# Substitutions in a minibinder against Mb0031

The starting design, a 64-residue minibinder, was modelled with its second strand paired to a strand of the uncharacterized protein Mb0031 from Mycobacterium bovis and its second helix lying against the target's helices.

Target sequence: MVSGSDSRSEPSQLSDRDLVESVLRDLSEAADKWEALVTQAETVTYSVDLGDVRAVANSDGRLLELTLHPGVMTGYAHGELADRVNLAITALRDEVEAENRARYGGRLQ

Starting binder sequence: GPPNESSVGPDETIRIVIKSPKGVRKLVKRVAKDPGYREVILSILRREMAKDEEHRKELAELEN

Backbone model:
């Protein structure tokens, strides 16, 4: 069951809601930029799949997709989730860098 | 892969497709219900977007 409404305020922090709204706005603007970049650079992609977390990037190392399987939000503590996602992203960027080095001889540009 | 929840329905797979601003907003709103998970995901996404912005600035300098 999914409830998507944020109309309720907790007595502890009205500023938390304002902060979340500001971050969501910033992410929306950045996502617009990412979407444009993804459209231009979609020809080669790389992925890492840890089984519970999957990440996809283009040849520039830009993250295109992050997939979290259902047990991740209930099975991991917050720090463990962070570690798992960062592991996937780090492995992905390492692979992109290694493939670029092998394909282009490092940095001929 | 296989059905992957222990006690929750299969519709709870969280997929963050960064191809669409609408998809990112929908996913972040879902995650944002829990402040701890919200902070994890937003922090990581903000970090990755900042790296992309820095890279774009470098490319723009080379073109000028």
């Amino acid at each position: 069951m999914v409830s998507g409404s944020d109309s309720r305020s907790e007595p502890s922090q009205l500023s938390d809601r304002d902060l979340v709204e500001s971050v969501l706005r910033d992410l929306s603007e950045a996502a617009d930029k990412w979407e444009a970049l993804v459209t231009q650079a979609e020809t080669v992609t790389y992925s890492v799949d840890l089984g519970d977390v999957r990440a996809v990037a283009n040849s520039d190392g830009r993250l295109l997709e992050l997939t979290l399987h259902p047990g991740v939000m209930t099975g991991y503590a917050h720090g463990e989730l962070a570690d798992r996602v960062n592991l996937a992203i780090t492995a992905l960027r390492d692979e992109v860098e290694a493939e670029n080095r092998a394909r282009y001889g490092g940095r001929l540009q | 892969g296989p059905p992957n929840e222990s006690s929750v329905g299969p519709d709870e797979t969280i997929r963050i497709v960064i191809k669409s601003p609408k998809g990112v907003r929908k996913l972040v709103k879902r995650v944002a219900k829990d402040p701890g998970y919200r902070e994890v995901i937003l922090s990581i996404l903000r970090r990755e977007m900042a790296k992309d912005e820095e890279h774009r600035k470098e490319l723009a300098e080379l073109e000028n």

Binder Ile14, Ile16 and Ile18 formed backbone hydrogen bonds with target Leu68, Leu66 and Leu64, respectively. The second helix reached from target Met73 and His78 to Arg62 and Arg93, while the first touched target Leu24 and Ala31.

All structures and binding outcomes here were predicted by computer, and none was measured. Each mutant was built on and compared with the reference, the best design up to that point, initially the starting design.

## 1. Asp52 to His

Asp52 to His was assessed, and the mutant was predicted to underperform the reference. The aspartate, in the second helix, had rested against target Trp34 and Arg62. With histidine, the binder could not be placed reliably. Negative charge may suit this site beside an arginine.

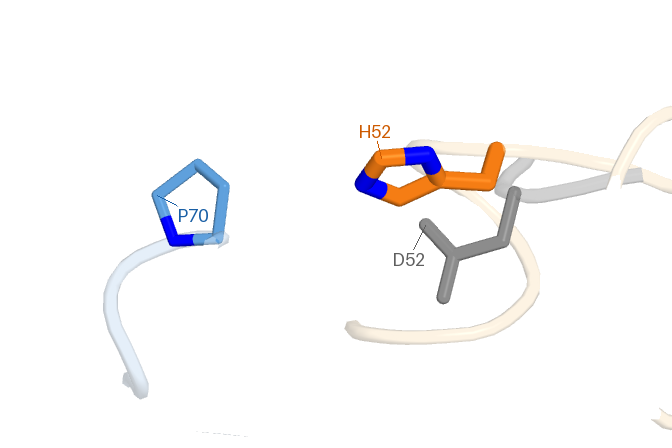
Asp52 to His near target Pro70, with the old binder overlaid on the new pose (old side chain gray, new orange, target residues blue). In every panel, a dashed line is a polar contact in that particular model; the text goes by what most predictions agree on, which may be fewer bonds.

## 2. Met49 to Phe

The model estimated that Met49 to Phe left binding about unchanged, and the reference was kept. Methionine, in the second helix, had contacted target Ala30 and Trp34, whereas phenylalanine only grazed target Arg62 and Leu63. The binder shifted, its Ile14 losing target Met73 and its Asp11 gaining a hydrogen bond to target His69, so gains and losses may have cancelled.

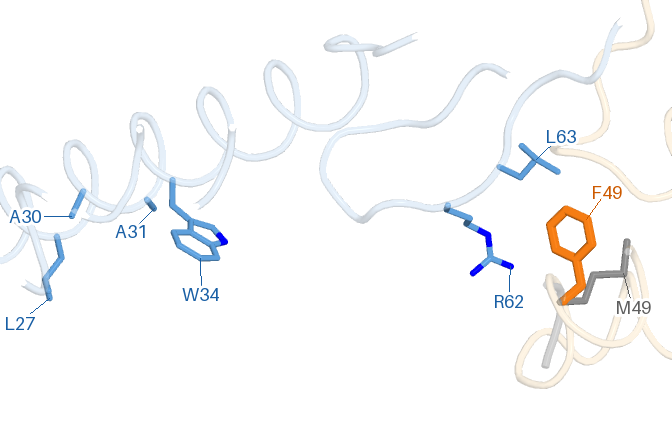
Met49 to Phe with target Ala30, Trp34, Arg62 and Leu63.

## 3. Thr13 to Trp and Val40 to Gln

With Thr13 to Trp and Val40 to Gln, predicted binding went down. Thr13, on the pairing strand, had only brushed the target, while Val40 had nestled against target His78, Leu81 and Ala82. No dependable complex emerged. A polar amide plausibly suited that largely nonpolar patch poorly, although the bulky tryptophan could also have contributed.

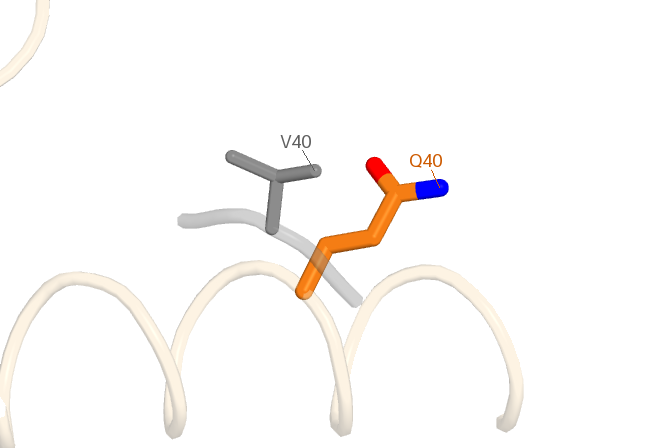
Val40 to Gln, with the old binder overlaid on the new pose and no target residue close enough to draw.

## 4. Val24 to Leu

The Val24 to Leu mutant's computed affinity for the target decreased. Valine, in the first helix, had touched target Ala31, and leucine left the binder's position uncertain. Both are hydrophobic, suggesting a problem of size or shape.

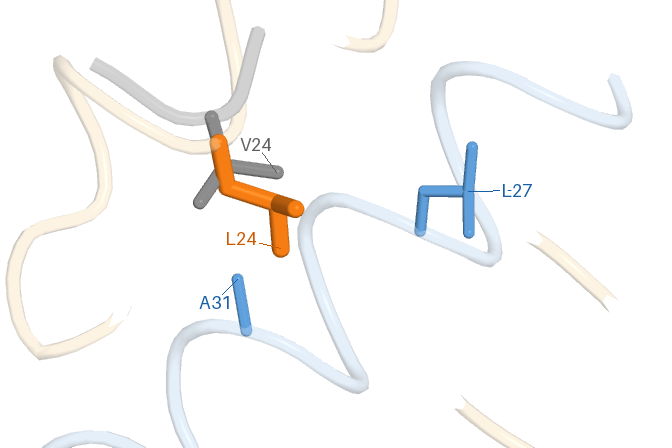
Val24 to Leu with target Leu27 and Ala31.

## 5. Tyr37 to Asn

When the binder took on Tyr37 to Asn, its predicted engagement with the target was impaired. From the second helix, tyrosine had hydrogen-bonded to the backbone of target Met73 and Tyr76 and lain against Met73, His78 and Leu81. The mutant had no well-defined placement, and asparagine was probably too short to do both jobs.

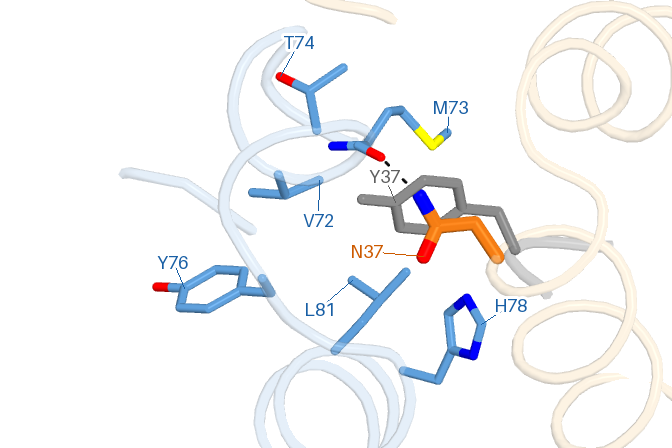
Tyr37 to Asn with target Met73, Tyr76, His78 and Leu81.

## 6. Asn4 to Tyr and Val28 to Met

Modelled with the target, the mutant carrying Asn4 to Tyr and Val28 to Met was probably a weaker binder. Loop residue Asn4 had made no consistent contact, and Val28, in the first helix, had touched target Leu24. The new complex was too uncertain to explain the apparent loss.

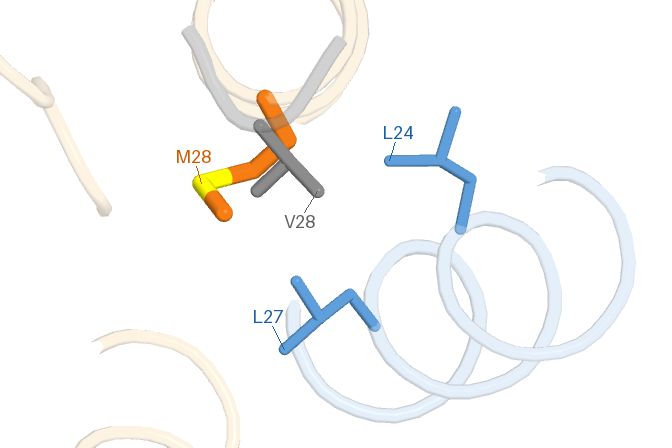
Val28 to Met with target Leu24 and Leu27.

## 7. Ile14 to Val and Ser20 to His

Assessed together, Ile14 to Val and Ser20 to His gave a binder expected to underperform the reference. Besides its backbone bond, Ile14 had packed against target Leu68 and Met73, whereas loop residue Ser20 had no regular partner. Trimming the isoleucine may have loosened that packing, but the mutant lacked a reliable pose and neither substitution was tested alone.

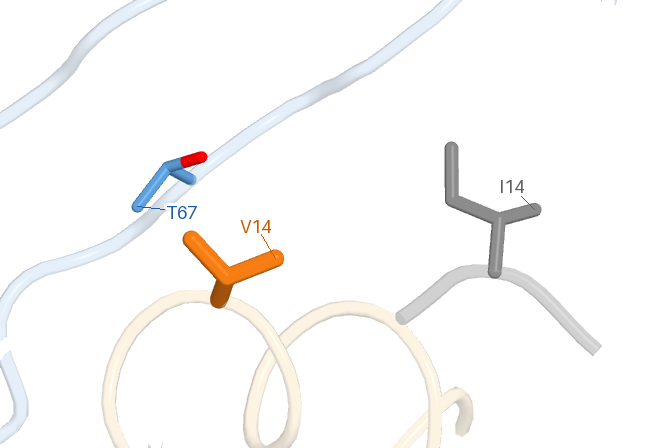
Ile14 to Val near target Thr67, with the old binder overlaid on the new pose.

## 8. Val17 to Lys and Ile41 to Met

The model estimated that Val17 to Lys with Ile41 to Met diminished binding. Strand residue Val17 had contacted target Glu65, and helix residue Ile41 target Leu68. No clear binding mode remained. Lysine favors strands less than valine does, and methionine is more flexible than isoleucine, so either could have been responsible.

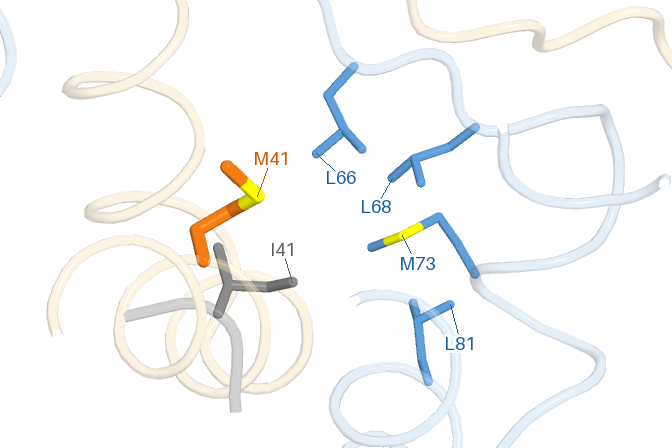
Ile41 to Met with target Leu66, Leu68, Met73 and Leu81.

## 9. Leu45 to Ile and Asp52 to Arg

With Leu45 to Ile and Asp52 to Arg, both in the second helix, computed binding fell. Leu45 had only skimmed target Leu27, and the mutant could not be positioned with confidence. Arginine may have been repelled by target Arg62. Although not isolated here, a preference for negative charge would also fit the histidine result.

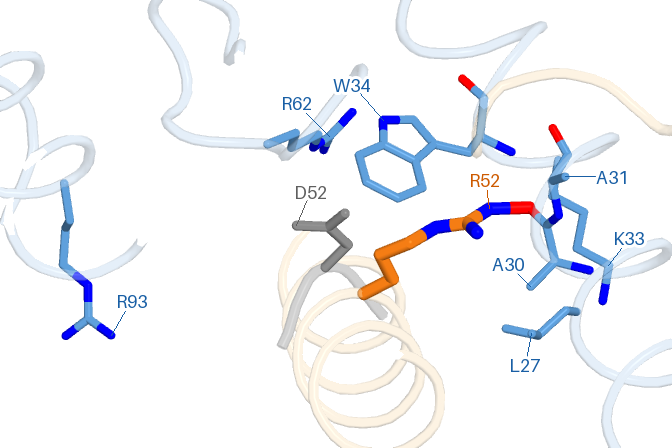
Asp52 to Arg with target Trp34, Arg62 and Arg93.

## 10. Gly36 to Lys and Tyr37 to Lys

For Gly36 to Lys with Tyr37 to Lys, predicted affinity increased, and this mutant became the reference. Lys36 leaned on target His78, which glycine had scarcely reached. Lys37 kept the hydrogen bonds to the backbone of target Met73 and Tyr76 and added target Ala77 to the tyrosine's packing partners. The pose shifted, and binder Ile41 gained target Leu81.

Unlike asparagine, lysine carries its hydrogen-bond donor on a long nonpolar stem, which may have let it stand in for tyrosine. The gain could not be assigned to either lysine alone.

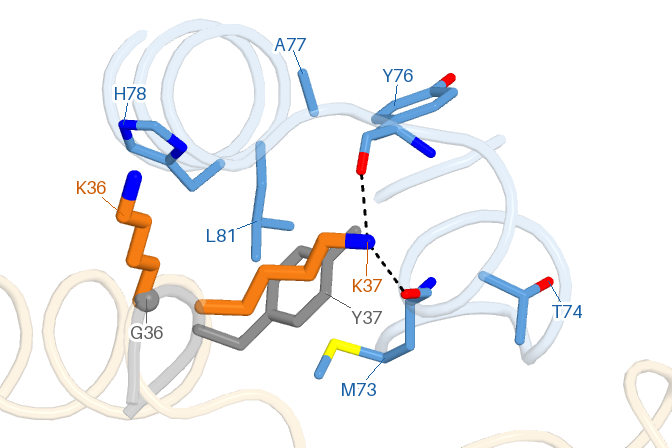
Gly36 to Lys and Tyr37 to Lys with target Met73, Tyr76, Ala77, His78 and Leu81.

## 11. Thr13 to Glu and Glu48 to Tyr

When the binder took on Thr13 to Glu and Glu48 to Tyr, its modelled engagement was severely impaired. Thr13 had made only glancing contacts, but helix residue Glu48 had packed against target Leu63 and Ile89 and formed a salt bridge with Arg93. No trustworthy pose remained. Losing that bridge was a plausible cause, though not separable from the strand substitution.

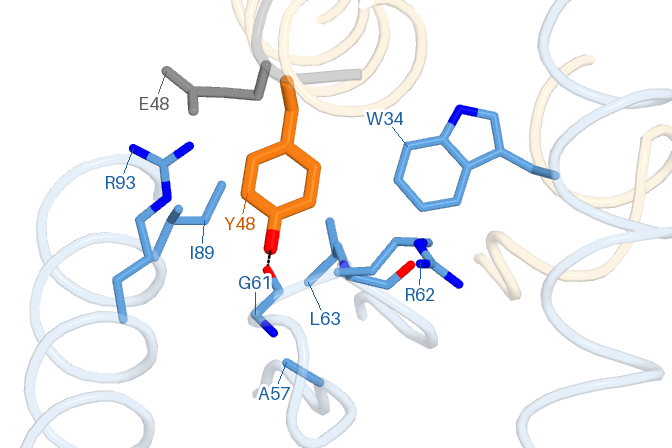
Glu48 to Tyr with target Leu63, Ile89 and Arg93, the old binder overlaid on the new pose.

## 12. Glu12 to Gly

Modelled in complex, the Glu12 to Gly mutant appeared to be a far stronger binder and became the reference. Glutamate, early in the pairing strand, had rested on target Pro70. Glycine only brushed target Leu68 and Pro70, and binder Ile44 lost target Ala82. These contacts did not explain the gain. Removing a charged side chain or freeing the backbone may have helped the strand settle.

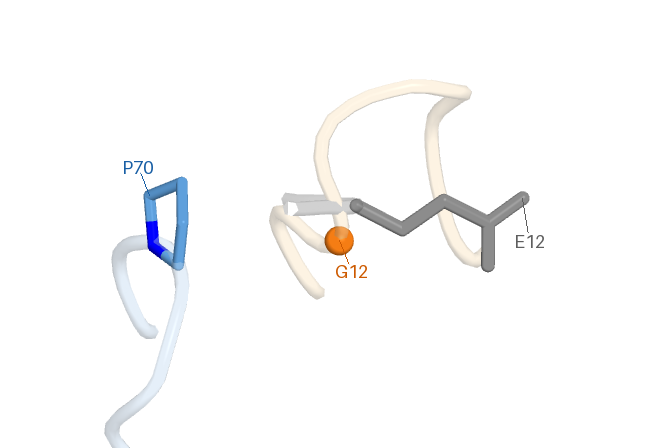
Glu12 to Gly with target Pro70.

## 13. Ala32 to Phe and Lys36 to Glu

Ala32 to Phe and Lys36 to Glu were assessed, and the mutant was predicted to underperform the reference. In the loop, phenylalanine kept alanine's contact with target Met73 and added Leu68. Glu36 stayed against target His78 and gained a hydrogen bond to it. Contacts also formed elsewhere, leaving the decline unexplained, although the charge reversal or the ring's bulk might have carried a cost.

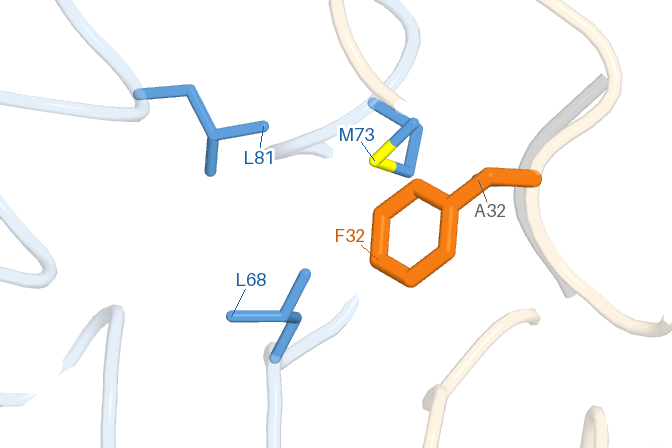
Ala32 to Phe with target Leu68, Met73 and Leu81.

## 14. Ile18 to Leu and Ala32 to Ile

The model estimated that Ile18 to Leu with Ala32 to Ile slightly diminished binding. Leu18 preserved the backbone bond to target Leu64 and the contact with Leu63. Ile32 only grazed target Leu68 and Met73, where alanine had packed against Met73. Leucine's lower strand preference may have mattered, but was not tested separately.

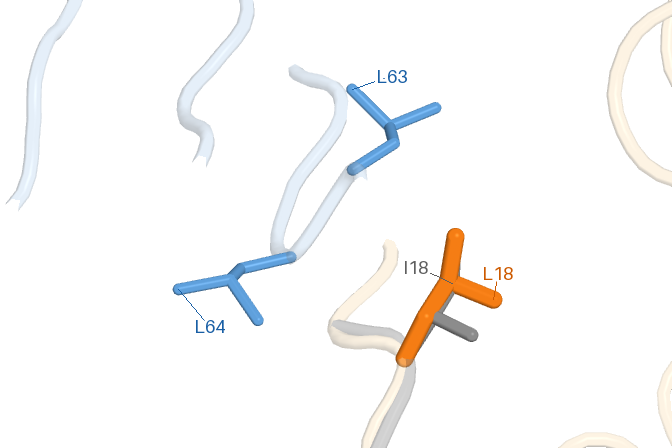
Ile18 to Leu with target Leu63 and Leu64.

## 15. Ile41 to Tyr

With Ile41 to Tyr, predicted binding dropped sharply. In the reference, isoleucine sat against target Leu66 and Leu81, and with tyrosine no convincing complex formed. This hydrophobic site probably could not accommodate a large ring with a polar hydroxyl.

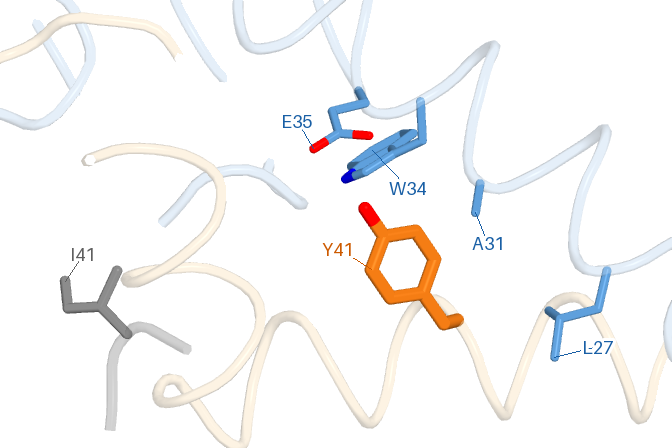
Ile41 to Tyr with target Leu27, Ala31, Trp34 and Glu35, the old binder overlaid on the new pose.

## 16. Lys37 to Asp and Arg56 to Glu

For Lys37 to Asp with Arg56 to Glu, computed affinity decreased. Asp37 hydrogen-bonded to target His78 but lost the bonds to the backbone of Met73 and Tyr76, and binder Ala32 lost target Met73. Farther along the helix, Glu56 replaced a like-charge approach to target Arg62 with a salt bridge. The losses at position 37 seemingly outweighed this, consistent with the result for the similarly short asparagine.

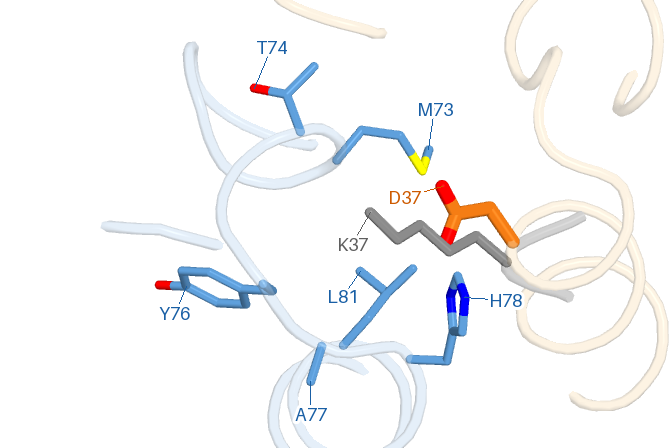
Lys37 to Asp with target Met73, Tyr76, His78 and Leu81.

## 17. Leu27 to Phe and Ala32 to Ile

When the binder took on Leu27 to Phe and Ala32 to Ile, its predicted engagement was enhanced, and it became the reference. Binder position 27, in the first helix, had no persistent target contact before or after, and Ile32 retained target Met73. Binder Ile18, Ile41 and Ile44 gained target Glu65, Leu68 and Ala82, respectively, while binder Ile14 and Val17 lost packing contacts.

Since Ile32 had also appeared in mutant 14, Phe27 may have helped from within the binder's fold, but neither substitution was isolated.

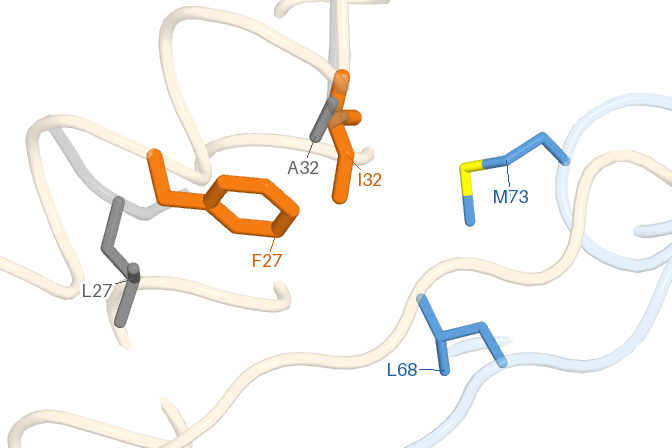
Leu27 to Phe and Ala32 to Ile with target Leu68 and Met73.

## 18. Lys36 to Gln and Leu45 to Glu

Modelled with the target, the mutant carrying Lys36 to Gln and Leu45 to Glu appeared to be a weaker binder. Gln36 still lay against target His78, but Glu45 lost leucine's contact with target Leu66, and binder Ile44 lost target Ala82 and Asn86. Placing a charge at a hydrophobic site was a likely cause, though removing the lysine may also have counted.

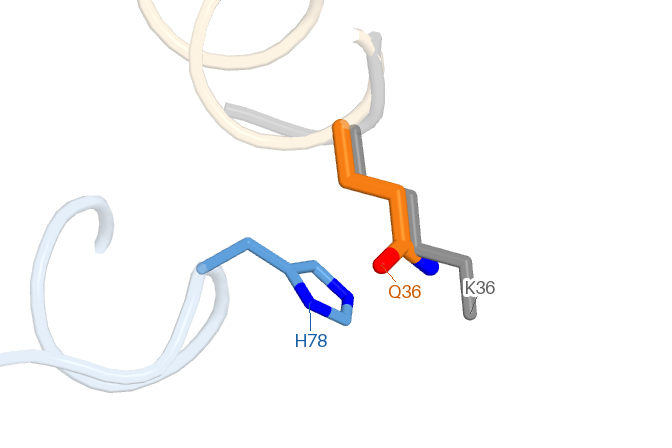
Lys36 to Gln with target His78.

## The final design and what the target favored

The best design was mutant 17, with the sequence: GPPNESSVGPDGTIRIVIKSPKGVRKFVKRVIKDPKKREVILSILRREMAKDEEHRKELAELEN

It carried Glu12 to Gly, Leu27 to Phe, Ala32 to Ile, Gly36 to Lys and Tyr37 to Lys. Its interface was modelled with confidence, and its predicted binding far exceeded that of the starting design.

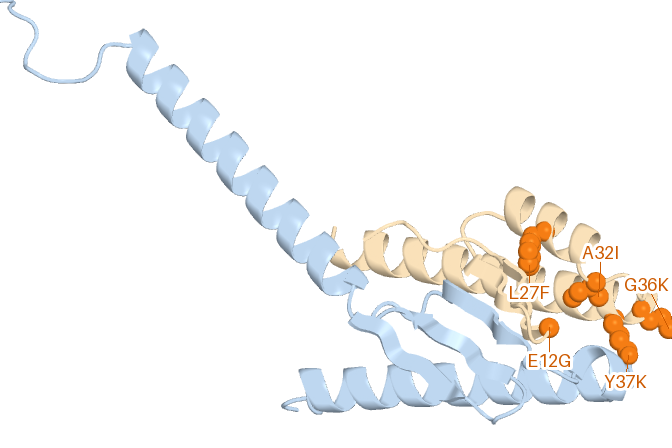
The final complex, with the target pale blue, the binder pale orange and side chains that differ from the start as orange spheres.

The predictions favored a binder strand paired with target Leu64, Leu66 and Leu68, with isoleucine at binder positions 14, 16 and 18 and glycine rather than glutamate at 12. In the second helix, they favored branched nonpolar side chains at 40, 41, 44 and 45, covering target Leu66, Leu68, Leu81, Ala82 and Val85.

Polar contacts flanked this patch. At one end, the predictions preferred lysine at binder position 36 and a long hydrogen-bond donor at 37, able to reach the backbone of target Met73 and Tyr76. At the other, they preferred acidic residues at binder positions 48 and 52, facing target Arg93 and Arg62.

The predictions disfavored short side chains at binder position 37, tyrosine at 41 and leucine at 24. Less certainly, because the substitutions came in pairs, they argued against polar residues at 40 and 45 and against giving up the salt bridge at 48.